# Mutating a minibinder against a bacterial SGNH esterase

The target was a bacterial SGNH hydrolase-type esterase domain-containing protein.

Target sequence: MKKLIFAGLTAVLISLSACNCNEPTKVACVGDSITEGAGVWPQSELAYPVVLDSLLGDQYNVLNLGRSATTMLRDGDFPYWTAKEFSNVFAYEPEVIIIKLGTNDTKPQNWDAAKYESSYQAMIDTFNTIPANPQIFVCLPVPVFETKWGINDSTVVNGVIPTVKKIAERNNLPVIDLYEPMLDKGEMFFDSIHPDAQGAAAMAEIIAGEIL

Starting binder sequence: QEMTENEKLYLAGLRTRIAEMQADPDYSDEILDLADKGMELLDNGATVVDMMDLQQEYPEFMALVQSPD

Modelled complex:
């Protein structure tokens, strides 16, 4: 009796220690104001990374590391590279990174296709140093339905999108297309650039479908 | 024409947070001056689009307002 119970307890302990489950997969959403949730309230519930966290369920933990006005460009007017959120990516040690940067890069004072490409590659190379060896997804940004603050759709279509596709192919990374599915959803972008809660939810649905 | 419910909630949320910041003695004078600017815009009937103009000019301030930790 006691020997059988002791053997059973040993088997249970081995099974528990062999169960390598228990921590959710860490997902970092890297981006700008659209990732941060500018214009939705509260951001803690309605920003697309938060909606994504809910859609992915308890096996995932999504951290919103969006920072308003930031660029992929290292020499842009506000580089993501200098934001606290950039440092927080490394502190978080994510297993998945979803990059959505390029919208602010389209401003004429920023845009340089060769520098955008080299900055993007540098960010991928830097994230690849993270110990968890993250799976990196790269997003084609949402449409710009009207030019504001210099942010423009022509540069999204002719500059950002081709460059992101080139980077993805070079690095064998999955692409998440947020452009084409949103083209007929301009009413969900309250200032033609930033999604409302419906637009954020639609983005989260697309992203979730690519990750699961 | 009419503001959506999300737009109304957003502007009301910004007003509440900016008022809390104005009452907090730990914020710097620079941040408090921007809080006063934001409240003045809201008192003058700023729309969500007007507040996105402020977001573009002072993104770090607006991050404090929208995502306080």
């Amino acid at each position: 009796m006691k020997k059988l119970i002791f053997a059973g307890l040993t088997a249970v302990l081995i099974s528990l220690s062999a169960c390598n489950c228990n921590e959710p997969t860490k997902v970092a959403c890297v981006g700008d104001s659209i990732t941060e949730g500018a214009g939705v309230w509260p951001q803690s519930e309605l920003a697309y990374p938060v909606v994504l966290d809910s859609l992915l369920g308890d096996q995932y933990n999504v951290l919103n590391l969006g920072r308003s006005a930031t660029t992929m460009l290292r020499d842009g007017d506000f580089p993501y590279w200098t934001a606290k959120e950039f440092s927080n990516v490394f502190a978080y040690e994510p297993e998945v990174i979803i990059i959505k940067l390029g919208t602010n890069d389209t401003k004429p004072q920023n845009w340089d296709a060769a520098k955008y490409e080299s900055s993007y590659q540098a960010m991928i190379d830097t994230f690849n140093t993270i110990p968890a060896n993250p799976q990196i997804f790269v997003c084609l940004p949402v449409p710009v339905f009207e030019t504001k603050w210099g942010i423009n759709d022509s540069t999204v279509v002719n500059g950002v999108i081709p460059t992101v596709k080139k980077i993805a192919e070079r690095n064998n990374l999955p692409v998440i297309d947020l452009y084409e599915p949103m083209l007929d959803k301009g009413e969900m972008f309250f200032d033609s650039i930033h999604p409302d809660a419906q637009g954020a939810a639609a983005m989260a649905e697309i992203i979730a479908g690519e990750i699961l | 024409q009419e503001m959506t419910e999300n737009e109304k909630l957003y502007l009301a949320g910004l007003r509440t947070r900016i008022a809390e910041m104005q009452a907090d003695p730990d914020y710097s004078d620079e941040i408090l001056d921007l809080a006063d600017k934001g409240m003045e815009l809201l008192d003058n009937g700023a729309t969500v689009v007007d507040m996105m103009d402020l977001q573009q000019e002072y993104p770090e301030f607006m991050a404090l307002v929208q995502s306080p930790d």

All structures and binding effects described here were computed rather than measured.

## Step 1: L9I+P59L+Q66H

In summary, L9I+P59L+Q66H was a large predicted setback. In the starting binder, P59 lay against target S68, A69 and F78, Q66 hydrogen-bonded to target Q43 and the G39 backbone, and L9 grazed target W41. The variant could not be placed reliably. Disruption of the helix 4 contacts at 59 and 66 was plausible, but no single mutation could be blamed.

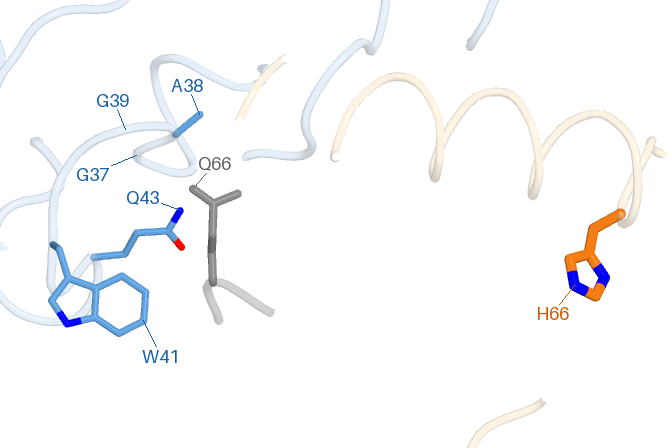
Q66H overlaid on the parent pose near target G39, W41 and Q43, with the old side chain gray, the new one orange and target residues blue. Dashes in these pictures mark polar contacts in a single prediction; the text counts only contacts that most of the models share.

## Step 2: Y10N

The predicted effect of Y10N on affinity was detrimental. On binder helix 1, the tyrosine had rested against target G39 and W41. Asparagine hydrogen-bonded to their backbone instead, but the binder shifted, and helix 3 lost contacts with target W149 and S68. New hydrogen bonds from binder N6 to target D196 and Q198 apparently could not make up the difference.

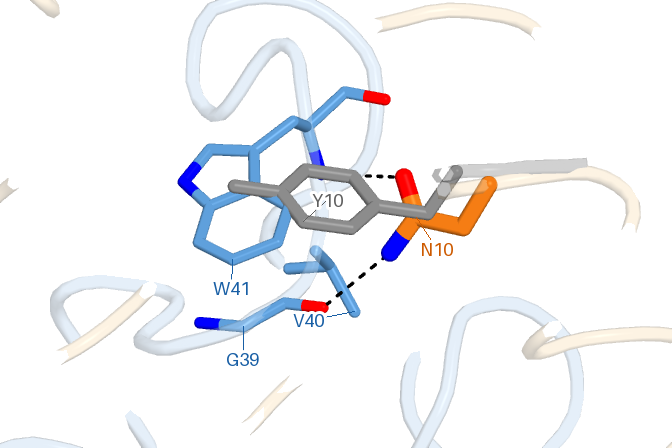
Y10N beside target G39, V40 and W41, with the old binder superposed on the new pose.

## Step 3: N6W+L9Y+P59L

For complex formation, the computed consequence of N6W+L9Y+P59L was a heavy loss. The mutations replaced the asparagine that bonded to the target G39 backbone, enlarged the residue beside target W41 and again removed the helix 4 proline. No dependable pose emerged to show which mattered.

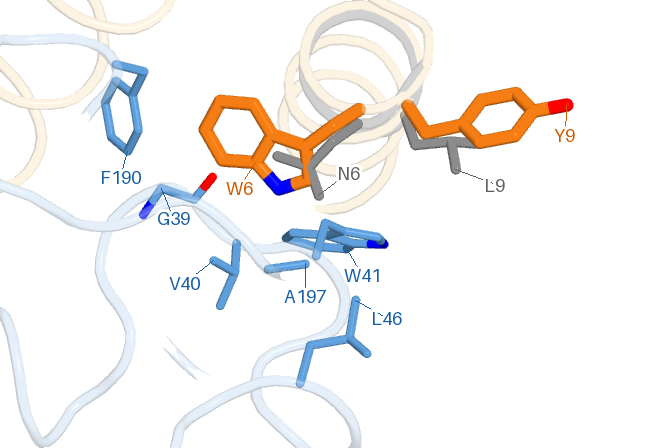
N6W and L9Y overlaid on the parent pose near target G39, V40, W41 and F190.

## Step 4: L9Y+Y10F+D53V

Given L9Y+Y10F+D53V, predicted binding dropped. Binder Y9 made fuller contact with target W41 than leucine had, and F10 kept the packing against target G39 and W41. On helix 3, however, valine could not reproduce the hydrogen bond from D53 to target W149. That was the likeliest cost, although it was not isolated.

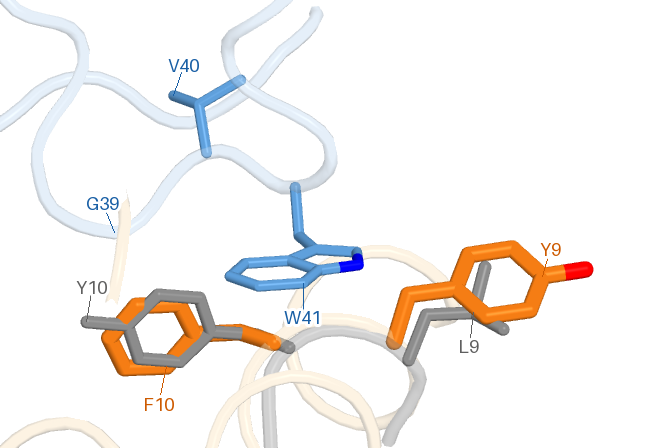
L9Y and Y10F beside target G39, V40 and W41.

## Step 5: R17F+E60M

R17F+E60M amounted to a predicted setback. Binder R17 had leaned on target W41, while E60 on helix 4 formed a salt bridge with target R67. Methionine could not supply that charge pairing, but without a trustworthy model of the complex the cause remained uncertain.

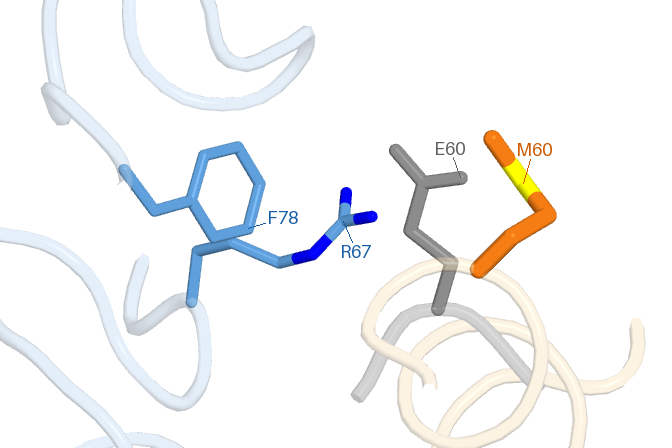
E60M overlaid on the parent pose near target R67 and F78.

## Step 6: E7D+Y10N

The expected effect of E7D+Y10N on affinity was strongly detrimental. Binder E7 had only brushed target F190, whereas Y10N again removed the ring lying against target G39 and W41. No convincing pose was found, and the old contacts did not explain why the pair fared worse than Y10N alone.

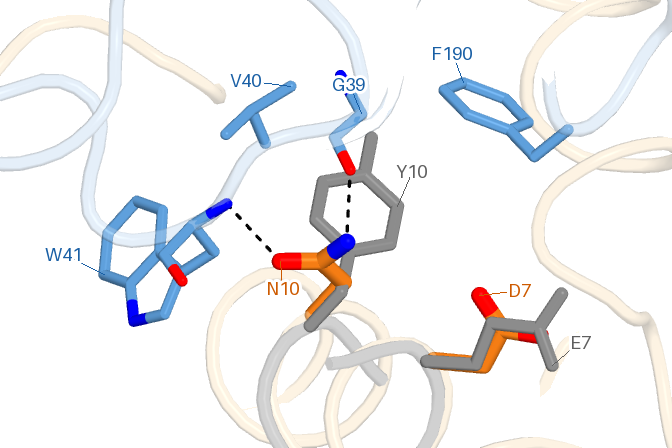
E7D and Y10N with target G39, V40, W41 and F190.

## Step 7: Y10E+G13A+L14F

Y10E+G13A+L14F brought a large loss in modelled complex formation. All three helix 1 positions had faced target W41, although G13 and L14 only skimmed it. The variant had no reliable placement. Swapping a packing ring for a carboxylate, or crowding the tryptophan, could have been responsible.

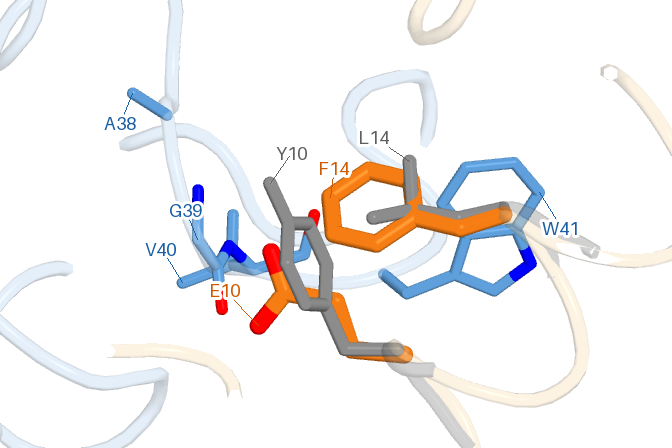
Y10E and L14F overlaid on the parent pose beside target A38, G39, V40 and W41.

## Step 8: E7Q+E60I

With E7Q+E60I, computed binding fell. Binder position 7 stayed at the fringe of target F190, while I60 traded the salt bridge to target R67 for packing against F78. Binder Q66 also lost its bond to the target G39 backbone. The new hydrophobic contact seemed a poor exchange for those polar ones, and the starting design remained the parent sequence.

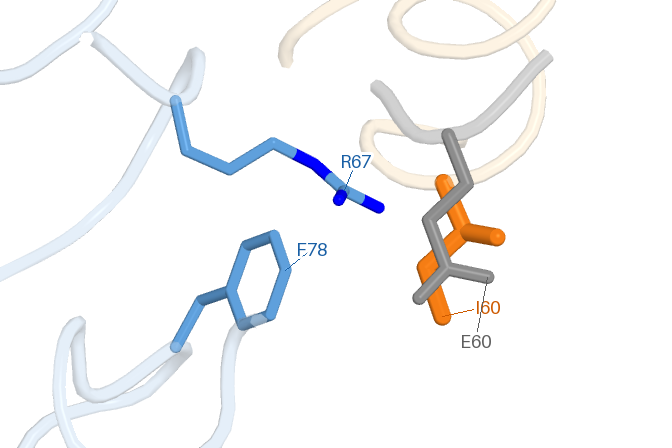
E60I with target R67 and F78.

## Step 9: M52F+Y58H+A63S

Taken together, M52F+Y58H+A63S was a predicted improvement. On helix 3, F52 kept methionine's contacts with target W149, F190 and H194 and also reached A38, a sensible fit for a ring among aromatic neighbours. On helix 4, S63 hydrogen-bonded to target E36 and R67, where alanine had merely grazed E36. Binder loop position 58 made no persistent contact before or after.

Credit could not be divided among the mutations, and all three entered the parent sequence.

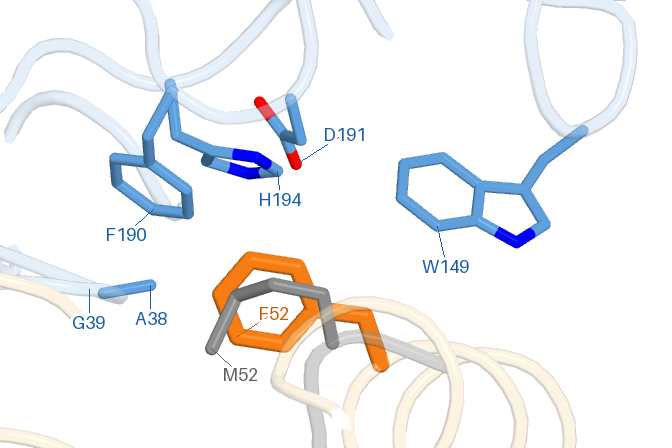
M52F among target A38, W149, F190 and H194.

## Step 10: V48M+D53M

V48M+D53M was predicted to be highly detrimental to affinity. Binder M48 retained valine's contact with target F190 and extended to G39, but M53 hardly reached target W149, to which aspartate had hydrogen-bonded. Binder Q56 also lost its bond to target K107. Extra nonpolar bulk on helix 3 apparently did not replace these directional interactions.

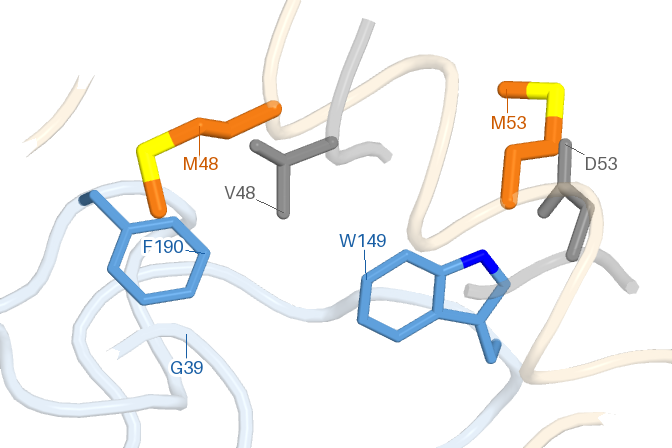
V48M and D53M with target G39, W149 and F190.

## Step 11: D53I+S67D

The predicted consequence of D53I+S67D for complex formation was a severe loss. Isoleucine removed the carboxylate that bonded to target W149. In the binder's tail, S67 had hydrogen-bonded to target E36 and Q43, so an aspartate there may have been repelled by E36. No credible pose was available to check either explanation.

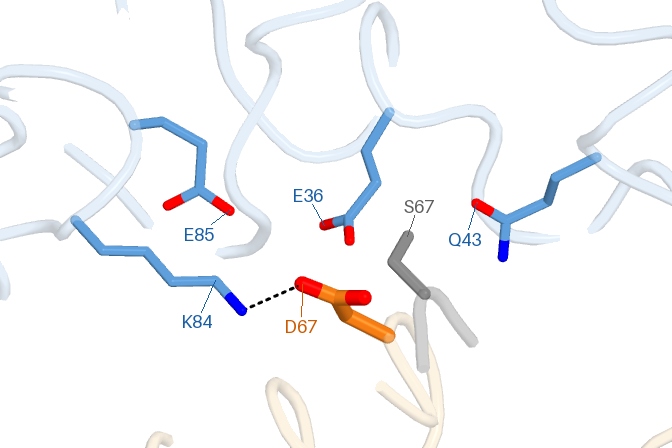
Binder S67D near target E36, Q43, K84 and E85.

## Step 12: Q55M

Given Q55M, predicted binding rose sharply. The helix 3 glutamine had hydrogen-bonded to target S68, yet methionine made no lasting target contact. Instead the binder shifted: L9 settled against target W41, Y10 bonded to the target G39 backbone, and Q56 bonded to target H194. Some helix 1 contacts with target D196, F190 and V40 were given up.

The benefit therefore looked indirect, perhaps because releasing a polar tether allowed better seating elsewhere. Q55M joined the parent sequence.

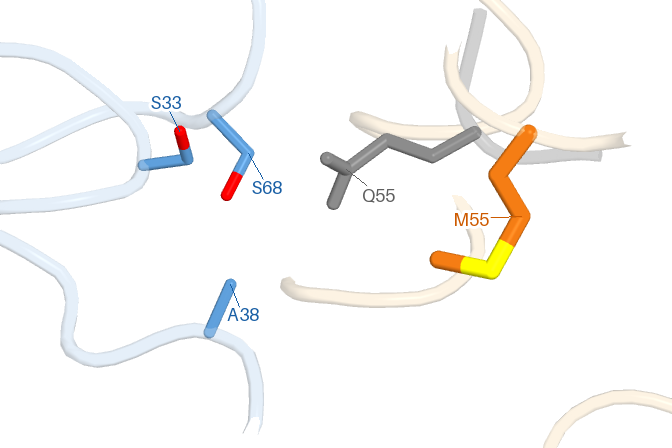
Q55M near target S33, A38 and S68.

## Step 13: E7D+M62F

The predicted result for E7D+M62F was an improvement. On helix 4, F62 preserved methionine's packing against target S68 and A69 and added S33 and A38, small residues that could plausibly accommodate a broad ring. The backbone of binder S63 also gained a bond to target R67.

Binder position 7 had no stable contact in either form, making F62 the likelier contributor, though it was not tested alone. Both mutations were carried forward.

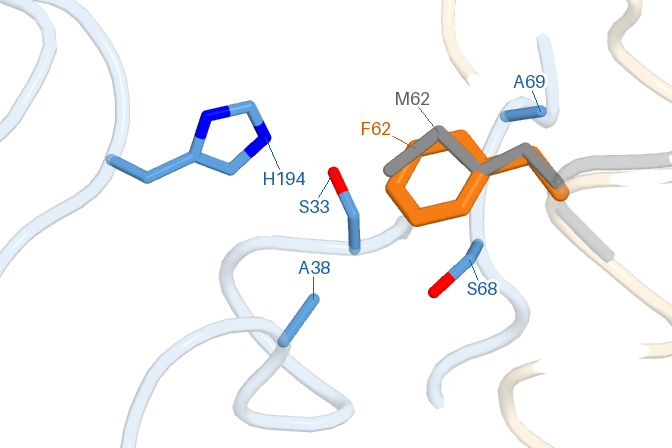
M62F among target S33, A38, S68, A69 and H194.

## Step 14: G13V+P59W+E60I

The modelled effect of G13V+P59W+E60I on affinity was strongly detrimental. Binder V13 gained packing against target W41, and W59 reached target D77 as well as F78. However, I60 lost glutamate's contact with F78, and binder S63 lost its backbone bond to target R67. The larger side chains may have disturbed the overall fit despite their local contacts.

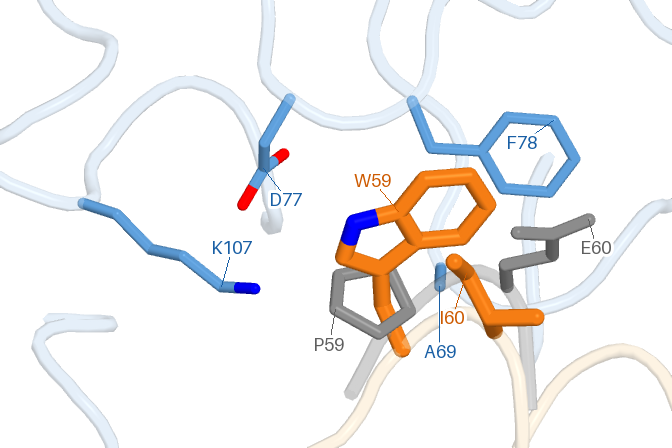
P59W and E60I near target A69, D77, F78 and K107.

## Step 15: Q56M+S63A+P68E

Q56M+S63A+P68E made essentially no difference to predicted complex formation. Binder M56 and A63 replaced hydrogen bonds to target H194 and R67, respectively, with packing against the same residues. Binder E68 lost proline's backbone bond to target K84, but neighbouring D69 formed a salt bridge with that lysine. These exchanges may have cancelled out, and the parent sequence was retained.

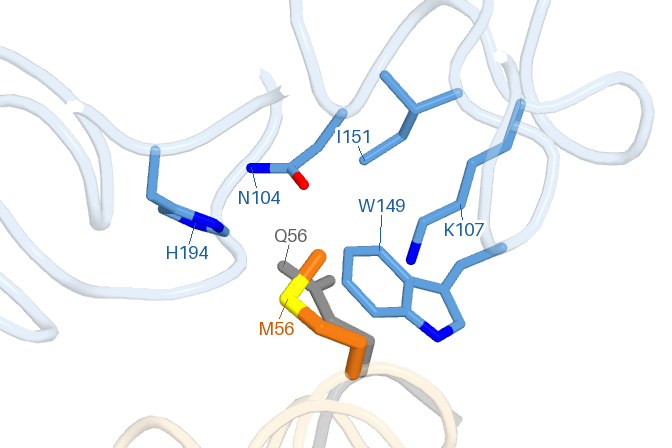
Q56M with target K107, W149, I151 and H194.

## Step 16: F52M+M55R+S63A

With F52M+M55R+S63A, expected binding dropped steeply. Binder M52 lost the ring's contact with target G39, and A63 gave up hydrogen bonding to target R67. Unlike the methionine it replaced, R55 engaged the target, forming a salt bridge with E36, packing against A38 and bonding to S68. Yet the pose moved, and binder N6 and L9 lost contacts with target V40 and W41.

This fitted the idea that a polar tether at 55 favoured poorer seating, though the accompanying mutations prevented a firm assignment. The variant was not kept.

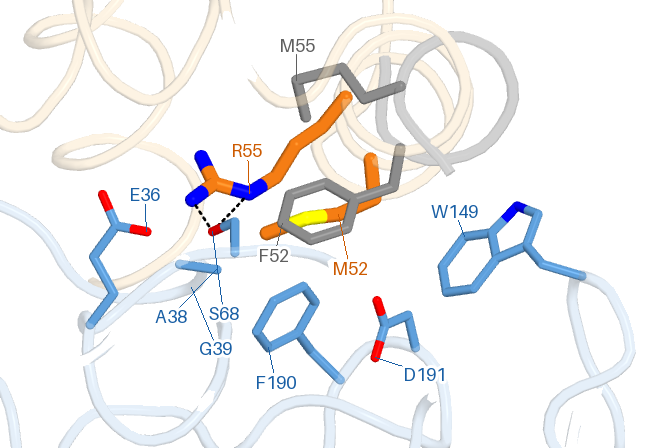
F52M and M55R with target E36, A38, S68, W149 and F190.

## The resulting design

The best design came from step 13 and carried E7D+M52F+Q55M+Y58H+M62F+A63S. It was predicted to bind far better than the start, with a confidently modelled interface.

Final binder sequence: QEMTENDKLYLAGLRTRIAEMQADPDYSDEILDLADKGMELLDNGATVVDMFDLMQEHPEFFSLVQSPD

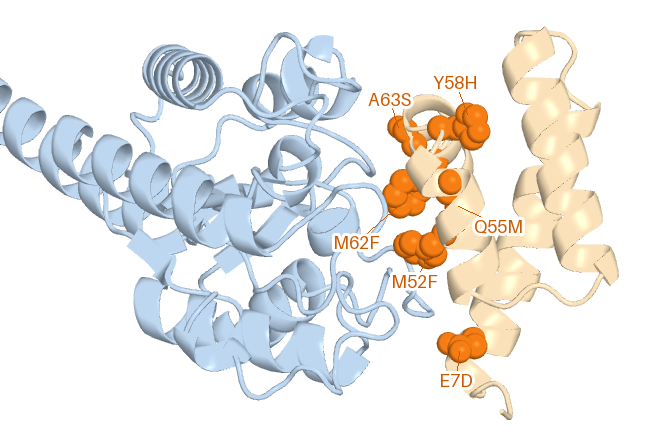
The whole final complex, with the target pale blue, the binder pale orange and side chains that differ from the start as orange spheres.

## What this target wanted from a binder

The predictions favoured aromatic packing at three binder positions: Y10 against target A38 and G39, F52 among target W149, F190 and H194, and F62 over target S33, A38, S68 and A69. Both phenylalanines arrived alongside other mutations, so their case rested partly on contacts. The clearest single gain was methionine at 55, apparently through repositioning the binder rather than touching the target.

Around these, the predictions favoured keeping binder N6 to bond with the target G39 and W41 backbone, D53 to bond with target W149, and Q66 to bond with target Q43. Binder L9 covered target W41, while compact P59 and polar E60 lay beside target F78. Binder S63, S67 and D69 engaged target R67, although methionine at 56 and alanine at 63 were tolerated in one combination.

The changes to avoid, by prediction, were asparagine or glutamate at binder position 10, hydrophobic residues at 53 or 60, added bulk at 59, glutamine or arginine at 55, and aspartate at 67. Most of these appeared only in combinations, so they were warnings rather than isolated effects. Repeatedly, an attractive new contact failed to improve predicted binding when contacts elsewhere were lost.